The target is a membrane protein from Enterobacteriaceae, possibly a single domain of it, and the binder is a 126-residue nanobody.

Target sequence: MPKRYTDQTYYTGDNGYVLGWVAGYSFSLGSEKFSVTNWNEYEFDRDASYAAGNGGKDGINGAVALWWNATPHLTAGVQYRYADNKLGESFLQDGIIYSIKYLF

Starting nanobody: QVQLQESGGGLVQAGGSLRLSCAASGSTLLIDATGWYRQAPGKEREFVAGIDFDGSTDYADSVKGRFTISRDNAKNTVYLQMNSLKPEDTAVYYCAVVLRGFGPPPKRFRHFPAYWGQGTQVTVSS

Computed backbone of the complex, before any changes:
């Protein structure tokens, strides 16, 4: 990941329109490498029947995470996920999530 | 930084097969997913296939059953096996990667590719 990264997108979702944006920042503390990441999807102008069952005309999913890139093969992270679970079919967790990734 | 190099494109007759490769180098630990995309002349770039960190795959409806995405982690390379090719598959094919922490795969394939390859031409003659 570059030192600073941002991007945004706009698309038609299943039940409304979606504005998405991401940001990332990489830094070092001594020899240790870290990244902070944020992603967001804001769904708005939801279909009326869907909105009635899903908390209104709009909603947001996203996360903020800190990643420790310990070696070229090992990274670990902690993230805070703020999920409107009715938007995200592939992951349903919100709150604090811990992750570990190893590349063999 | 991540660098991507596509290869394996070329000219093939309808019904034939090609295998595309996407080799990644640089800071590859941060790659969470890799996708293939294509752009035909006069058309918008479209998603073709994607593979995430846990091996889950996704395909555009137009290629399901004909194309297979796979990964060799030892080589940092993602492949697209394209069978039963049609003239409609003619396009420049690009690979792109999704970085860690920018949303859940596989839906991230469609929205936040961060690094792109330069593309490889696939031409399918009738």
């Amino acid at each position: 990941m570059p030192k600073r990264y941002t991007d945004q997108t706009y698309y038609t979702g299943d039940n409304g329109y979606v504005l998405g944006w991401v940001a990332g920042y990489s830094f070092s503390l001594g020899s240790e490498k870290f990244s902070v990441t944020n992603w967001n999807e804001y769904e708005f102008d939801r279909d009326a029947s869907y909105a009635a069952g899903n908390g209104g005309k709009d909603g947001i999913n996203g996360a903020v995470a800190l990643w420790w890139n310990a070696t070229p093969h090992l990274t670990a992270g902690v993230q805070y996920r703020y999920a409107d679970n009715k938007l995200g079919e592939s992951f349903l967790q919100d709150g604090i999530i811990y992750s570990i990734k190893y590349l063999f | 930084q991540v660098q991507l190099q596509e290869s394996g494109g070329g000219l093939v007759q309808a019904g034939g097969s090609l295998r595309l490769s996407c080799a990644a180098s640089g800071s590859t630990l941060l790659i969470d997913a890799t996708g293939w995309y294509r752009q035909a002349p006069g058309k918008e770039r479209e998603f073709v296939a994607g593979i995430d960190f846990d091996g889950s795959t996704d395909y555009a409806d137009s290629v399901k059953g004909r194309f297979t995405i796979s990964r060799d982690n030892a080589k940092n390379t993602v492949y697209l096996q394209m069978n039963s090719l049609k003239p409609e598959d003619t396009a420049v094919y690009y690979c792109a990667v999704v970085l860690r922490g920018f949303g859940p795969p596989p839906k991230r394939f469609r929205h936040f590719p961060a690094y792109w390859g330069q593309g490889t031409q696939v031409t399918v003659s009738s």

Numbering is sequential along each chain, rather than by an antibody scheme. The site lies mostly on the target's strands, with loop residues such as M1, P2, P72 and L103 also taking part. The nanobody's CDR1 meets target P72 to T75 and K101, while CDR3 reaches across target Y5, T9, V22, T37, W39 and W67. Every structure and binding verdict here is a computed prediction, and none is measured.

Mutations are always in the nanobody. Each variant is made from the current lead and compared with it, beginning with the starting design.

## Variant 1

F102W, G103W and P105T together rank far worse. CDR3's F102 lies against target M1, Y5, V22 to G24 and T37, whereas G103 only grazes target W39 and P105 has no lasting contact. The variant cannot be placed reliably. Adjacent tryptophans may be too bulky here, and the starting design remains the lead.

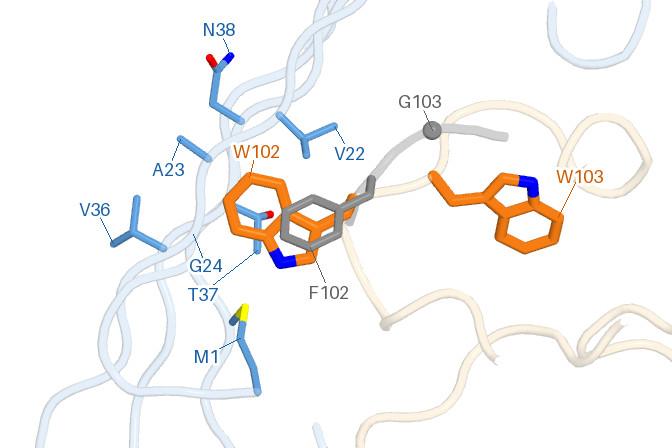
F102W and G103W laid onto the earlier pose near target M1, V22 and T37, with old side chains gray, new ones orange and target residues blue. Here and below, any dashes link polar atoms that lie close in one sampled model; the discussion ignores those that don't recur across predictions.

## Variant 2

R100L, F102M and F112Y give a far better predicted binder. In CDR3, R100 touched target W67, T75 and K101 and hydrogen-bonded to T75. Leucine keeps only W67, but removes a positive charge beside the target's lysine. The flexible M102 retains target Y5, V22, A23 and T37. Y112 stays on target T9 and V22 and adds a hydrogen bond to E41, which phenylalanine's side chain cannot make.

Nanobody F53 also gains target L103, L99 gains Y5, and H111 forms a backbone hydrogen bond to T9. No mutation can be credited alone, and all three carry forward as the current lead.

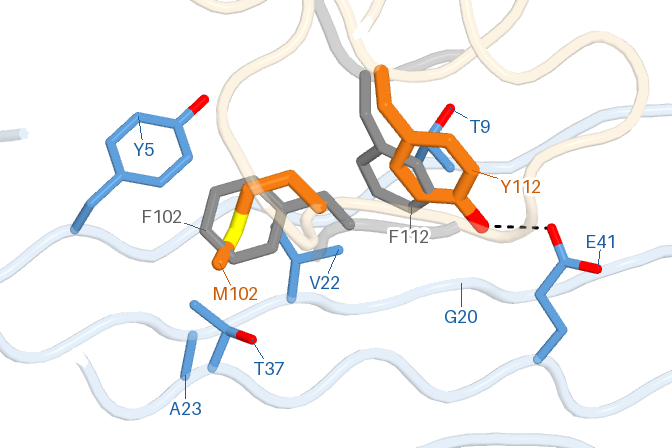
F102M and F112Y with target Y5, T9, V22, T37 and E41.

## Variant 3

With F53H, M102I and H111Q, the design ranks far worse. CDR2's F53 rests on target K101 and L103, M102 on the patch around target V22, and H111 on target Y11. The new complex is too uncertain to read. A more polar ring at 53 or a branched chain at 102 could each disturb the fit.

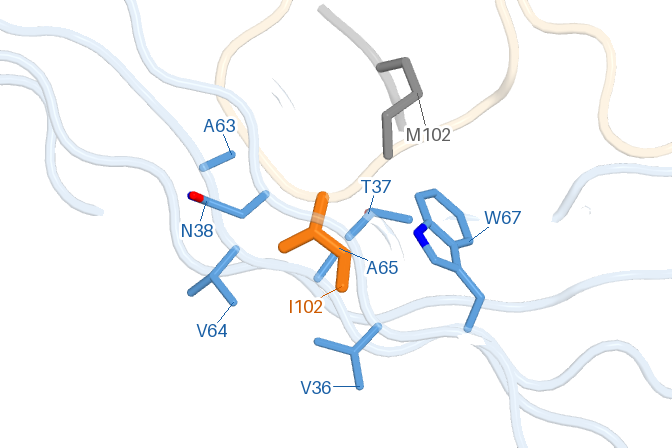
M102I laid onto the earlier pose, with target T37, N38 and W67.

## Variant 4

The pair L100N and G101M is predicted to be very harmful. Asparagine replaces a hydrophobic partner for target W67, and methionine adds bulk where glycine skims target T37 to W39. No dependable structure emerges, so lost packing and crowding are only possible explanations.

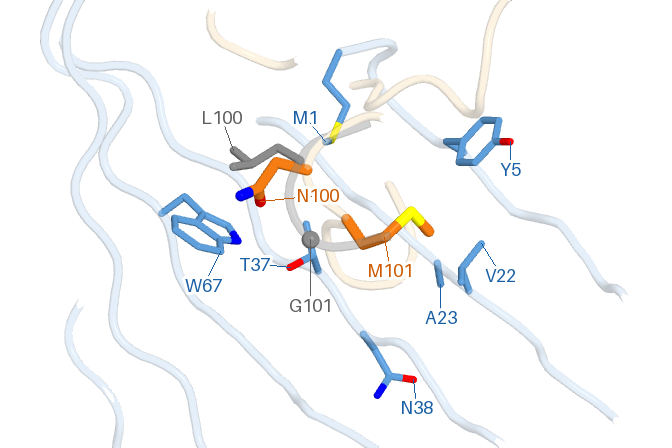
G101M and L100N laid onto the earlier pose, with target T37, N38 and W67.

## Variant 5

T28W, L99W and H111M make a much poorer predicted binder. CDR1's T28 only brushes target L103, but L99 sits against target M1, P2 and Y5, where tryptophan may not fit. H111's ring beside target Y11 goes too. With the placement uncertain, the cause stays open.

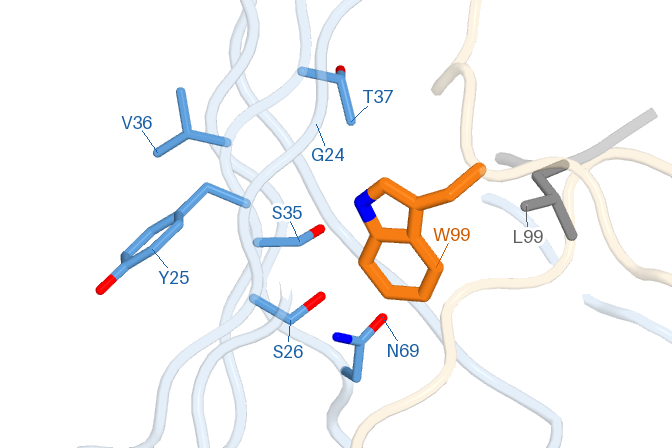
L99W with target G24, S35, T37 and N69.

## Variant 6

Y112W with A114I ranks far worse. W112 still hydrogen-bonds to target E41 and adds G20 and W21, while I114 keeps alanine's contact with target Y5. However, nanobody F53 loses target L103 and L99 loses Y5. The larger residues may unsettle the wider fit, and the E41 bond is not enough to preserve the ranking.

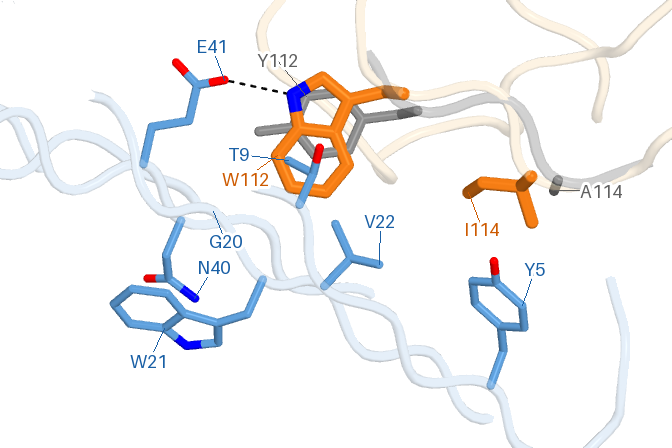
Y112W and A114I with target Y5, T9, W21, V22 and E41.

## Variant 7

L29S and P106D are predicted to be harmless together. Serine gives up leucine's contacts with target P72 to T75, K101 and L103, and nanobody I31 loses its backbone hydrogen bond to K101. Position 106 has no regular target partner before or after. New contacts may compensate: nanobody F53 reaches target Y102, L100 reaches K101, and N73 hydrogen-bonds to the backbone of target F104. The current lead is retained.

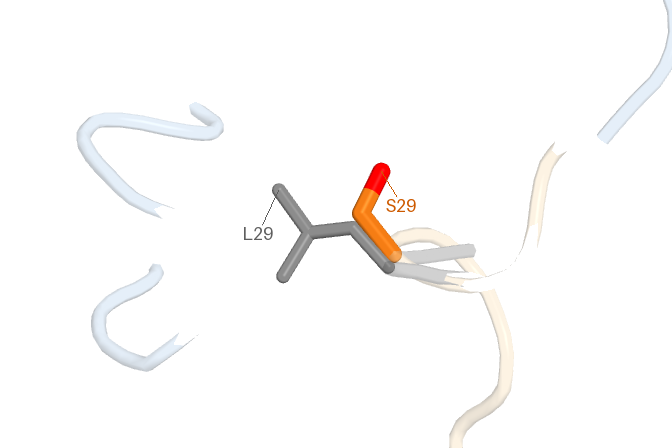
L29S with the old binder laid onto the new pose and no target residue close enough to draw.

## Variant 8

After L100P and Y112M, the ranking is far worse. P100 touches target W67 and now T75, while M112 keeps target T9 and V22 but loses the E41 bond. The nanobody shifts, taking L29 off target P72, H73 and L74. Proline's restricted backbone or the missing polar anchor could be responsible.

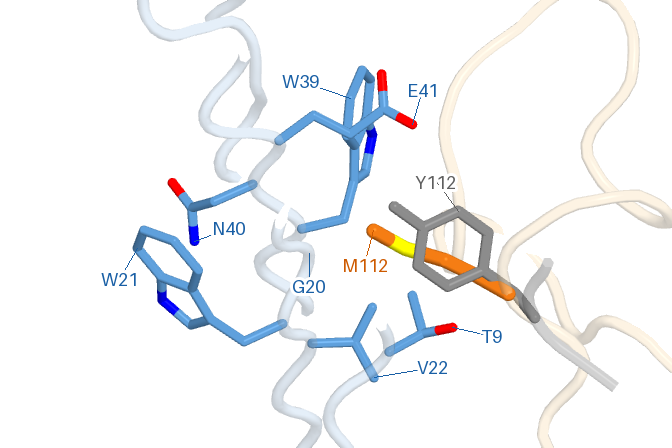
Y112M with target T9, G20, V22 and E41.

## Variant 9

Combining P104R and H111T yields a far poorer predicted binder. P104 lies against target W39 and E41, and H111 against target Y11. Arginine might seem a match for E41, but it sacrifices proline's rigidity, and threonine offers Y11 no ring. The model is too unsure to test either idea.

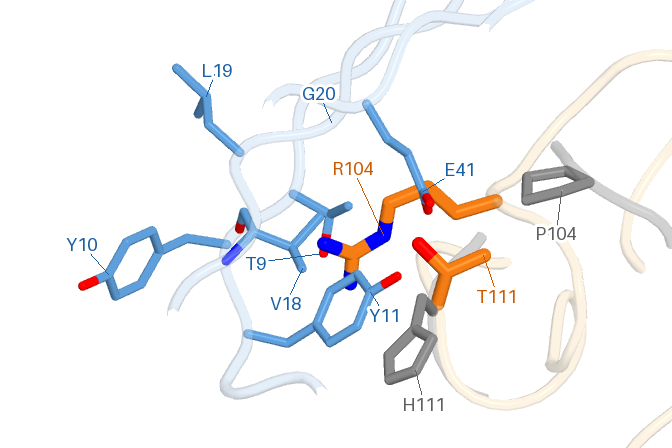
P104R and H111T laid onto the earlier pose, with target T9, Y11 and E41.

## Variant 10

L99D plus Y112F is predicted to be strongly harmful. Aspartate puts a charge where leucine meets target M1, P2 and Y5, and phenylalanine lacks the hydroxyl for target E41. Both are plausible costs, though there is no trustworthy complex to inspect.

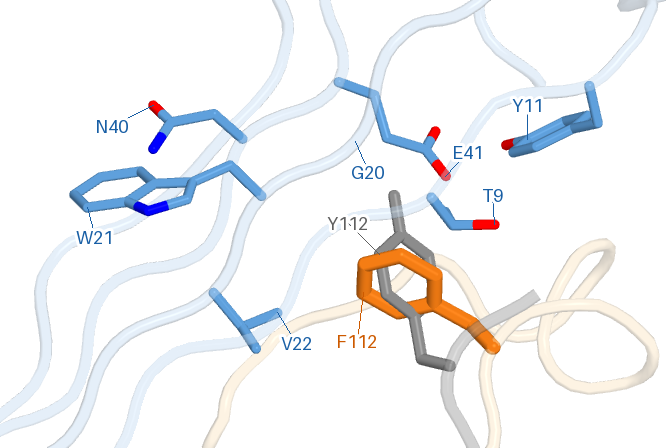
Y112F with target T9, V22 and E41.

## Variant 11

L29V, L100P and Y112T rank far below the current lead. The nanobody moves: V29 leaves the target's P72 loop for M1 and N69, and I31 loses its bond to target K101. P100 keeps target W67, but the short T112 loses tyrosine's hold on the target. L100P is common to this shift and that of variant 8, but both also replace Y112.

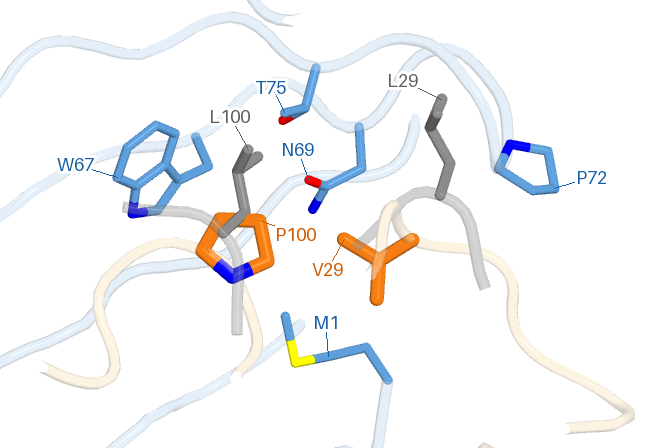
L29V and L100P with the old binder laid onto the new pose, near target M1, W67, N69 and P72.

## Variant 12

The mutations L29K and Y112F produce a much poorer predicted binder. K29 retains only target P72 and L103, and brings a positive charge to the region of target K101. F112 spreads over target Q8, T9 and G20 to V22 but loses E41. Nanobody L99 also leaves target Y5. Either mutation could explain the drop.

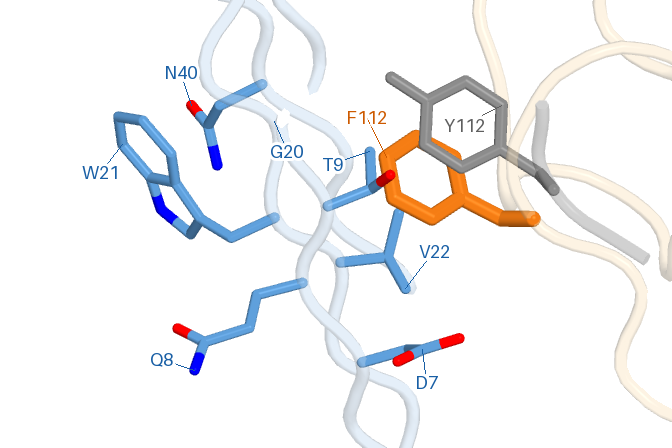
Y112F with target Q8, T9, G20, W21 and V22.

## Variant 13

A variant carrying L99V, L100M and G103R ranks far worse. It reshapes the leucines facing target Y5 and W67, and puts a long, charged chain where glycine just reaches target V22 and W39. Crowding at 103 would also fit variant 1, but neither variant has a reliable binding geometry.

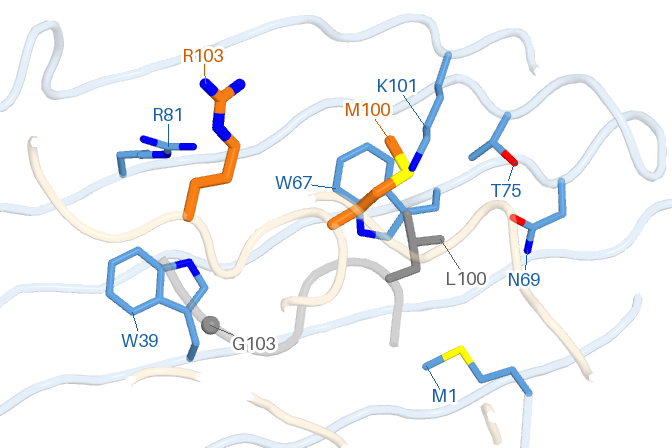
L100M and G103R with target W39, W67, T75 and K101.

## Variant 14

T28I with L29S leaves the ranking about the same. Where threonine only grazed target L103, I28 contacts H73 and L103 and makes a backbone hydrogen bond with P72. S29 hydrogen-bonds to the backbone of target T71 and P72, and keeps the backbone bond to K101. These gains may offset the lost leucine packing. The current lead stays.

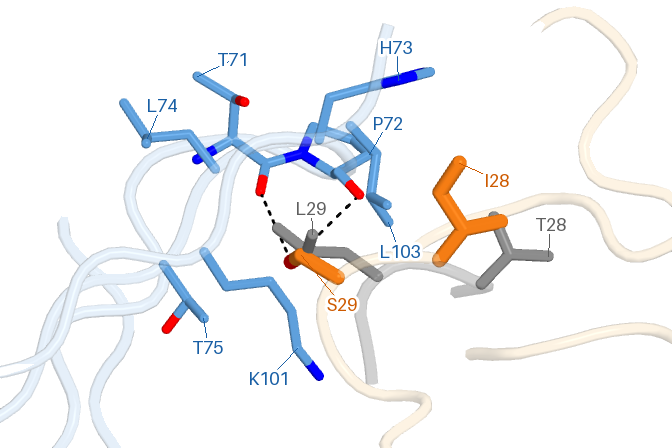
L29S and T28I with target T71, P72, H73, K101 and L103.

## Variant 15

Together, I31S, P104M and H111I are predicted to be very harmful. I31 bonds to target K101 through its backbone, which serine could also do. The other mutations remove the rings beside target W39 and Y11. The nanobody has no clear placement, so contacts cannot explain the loss.

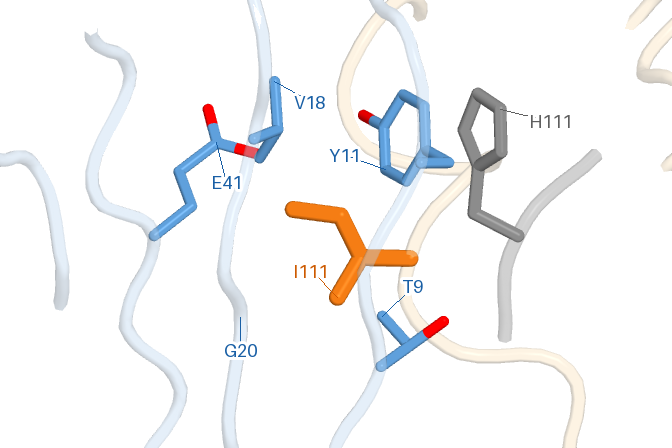
H111I with target T9, Y11 and E41.

## Variant 16

L30V, L99I and Y115G rank level with the current lead and are not carried forward. V30 still touches target M1, and I99 preserves M1, P2 and Y5, as befits conservative hydrophobic swaps. G115 gives up target P2, suggesting that this contact is dispensable.

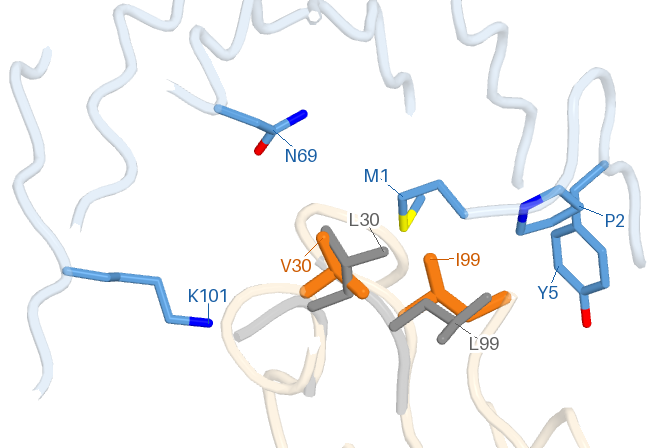
L99I and L30V with target M1, P2 and Y5.

## Variant 17

L30Y and P105R make a better predicted binder. Tyrosine keeps target M1 and extends to N69, and nanobody L100 gains target M1 and T75. Nanobody L29 loses its packing against target K101, and H111 its bond to T9. R105, like the proline, has no persistent target contact. The larger ring at 30 is thus the more visible explanation, although an indirect effect of R105 is possible. Both mutations are kept.

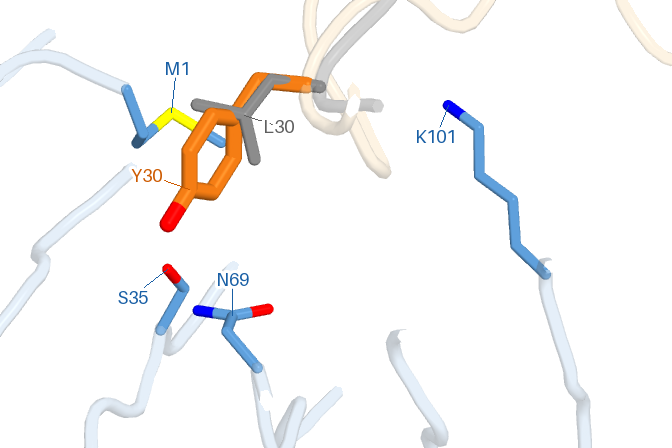
L30Y with target M1, S35, N69 and K101.

## What the predictions favor

The best design overall carries L30Y, R100L, F102M, P105R and F112Y. It ranks far better than the start, and its interface is predicted with confidence.

Final nanobody: QVQLQESGGGLVQAGGSLRLSCAASGSTLYIDATGWYRQAPGKEREFVAGIDFDGSTDYADSVKGRFTISRDNAKNTVYLQMNSLKPEDTAVYYCAVVLLGMGPRPKRFRHYPAYWGQGTQVTVSS

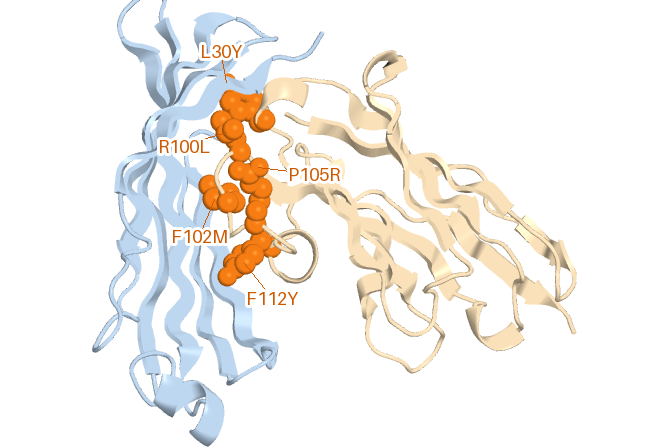
The whole final complex, with the target pale blue, the binder pale orange and side chains that differ from the start as orange spheres.

The predictions favor a CDR3 with medium-sized hydrophobic side chains: leucine or isoleucine at 99 for target M1, P2 and Y5, leucine at 100 for target W67, and methionine at 102 for the patch around target V22. At 112 they favor tyrosine, which covers target T9 and V22 while bonding to E41. Every variant that replaces this tyrosine ranks far worse, as does every one that alters nanobody G101, G103, P104 or H111. Each also carries other mutations, so these positions are reasons for caution rather than proven requirements.

In CDR1, the favored design sets tyrosine at 30 against target M1 and N69. Target K101 is held by backbone bonds from nanobody L29 and I31, a salt bridge from D32, and the ring of CDR2's F53. Serine at 29 and glycine at 115 appear tolerated in the combinations tried.

The predictions argue against tryptophan in the CDR3 positions tried, proline at 100, charged or polar replacements for the leucines at 99 and 100, and large side chains in place of the glycines at 101 and 103.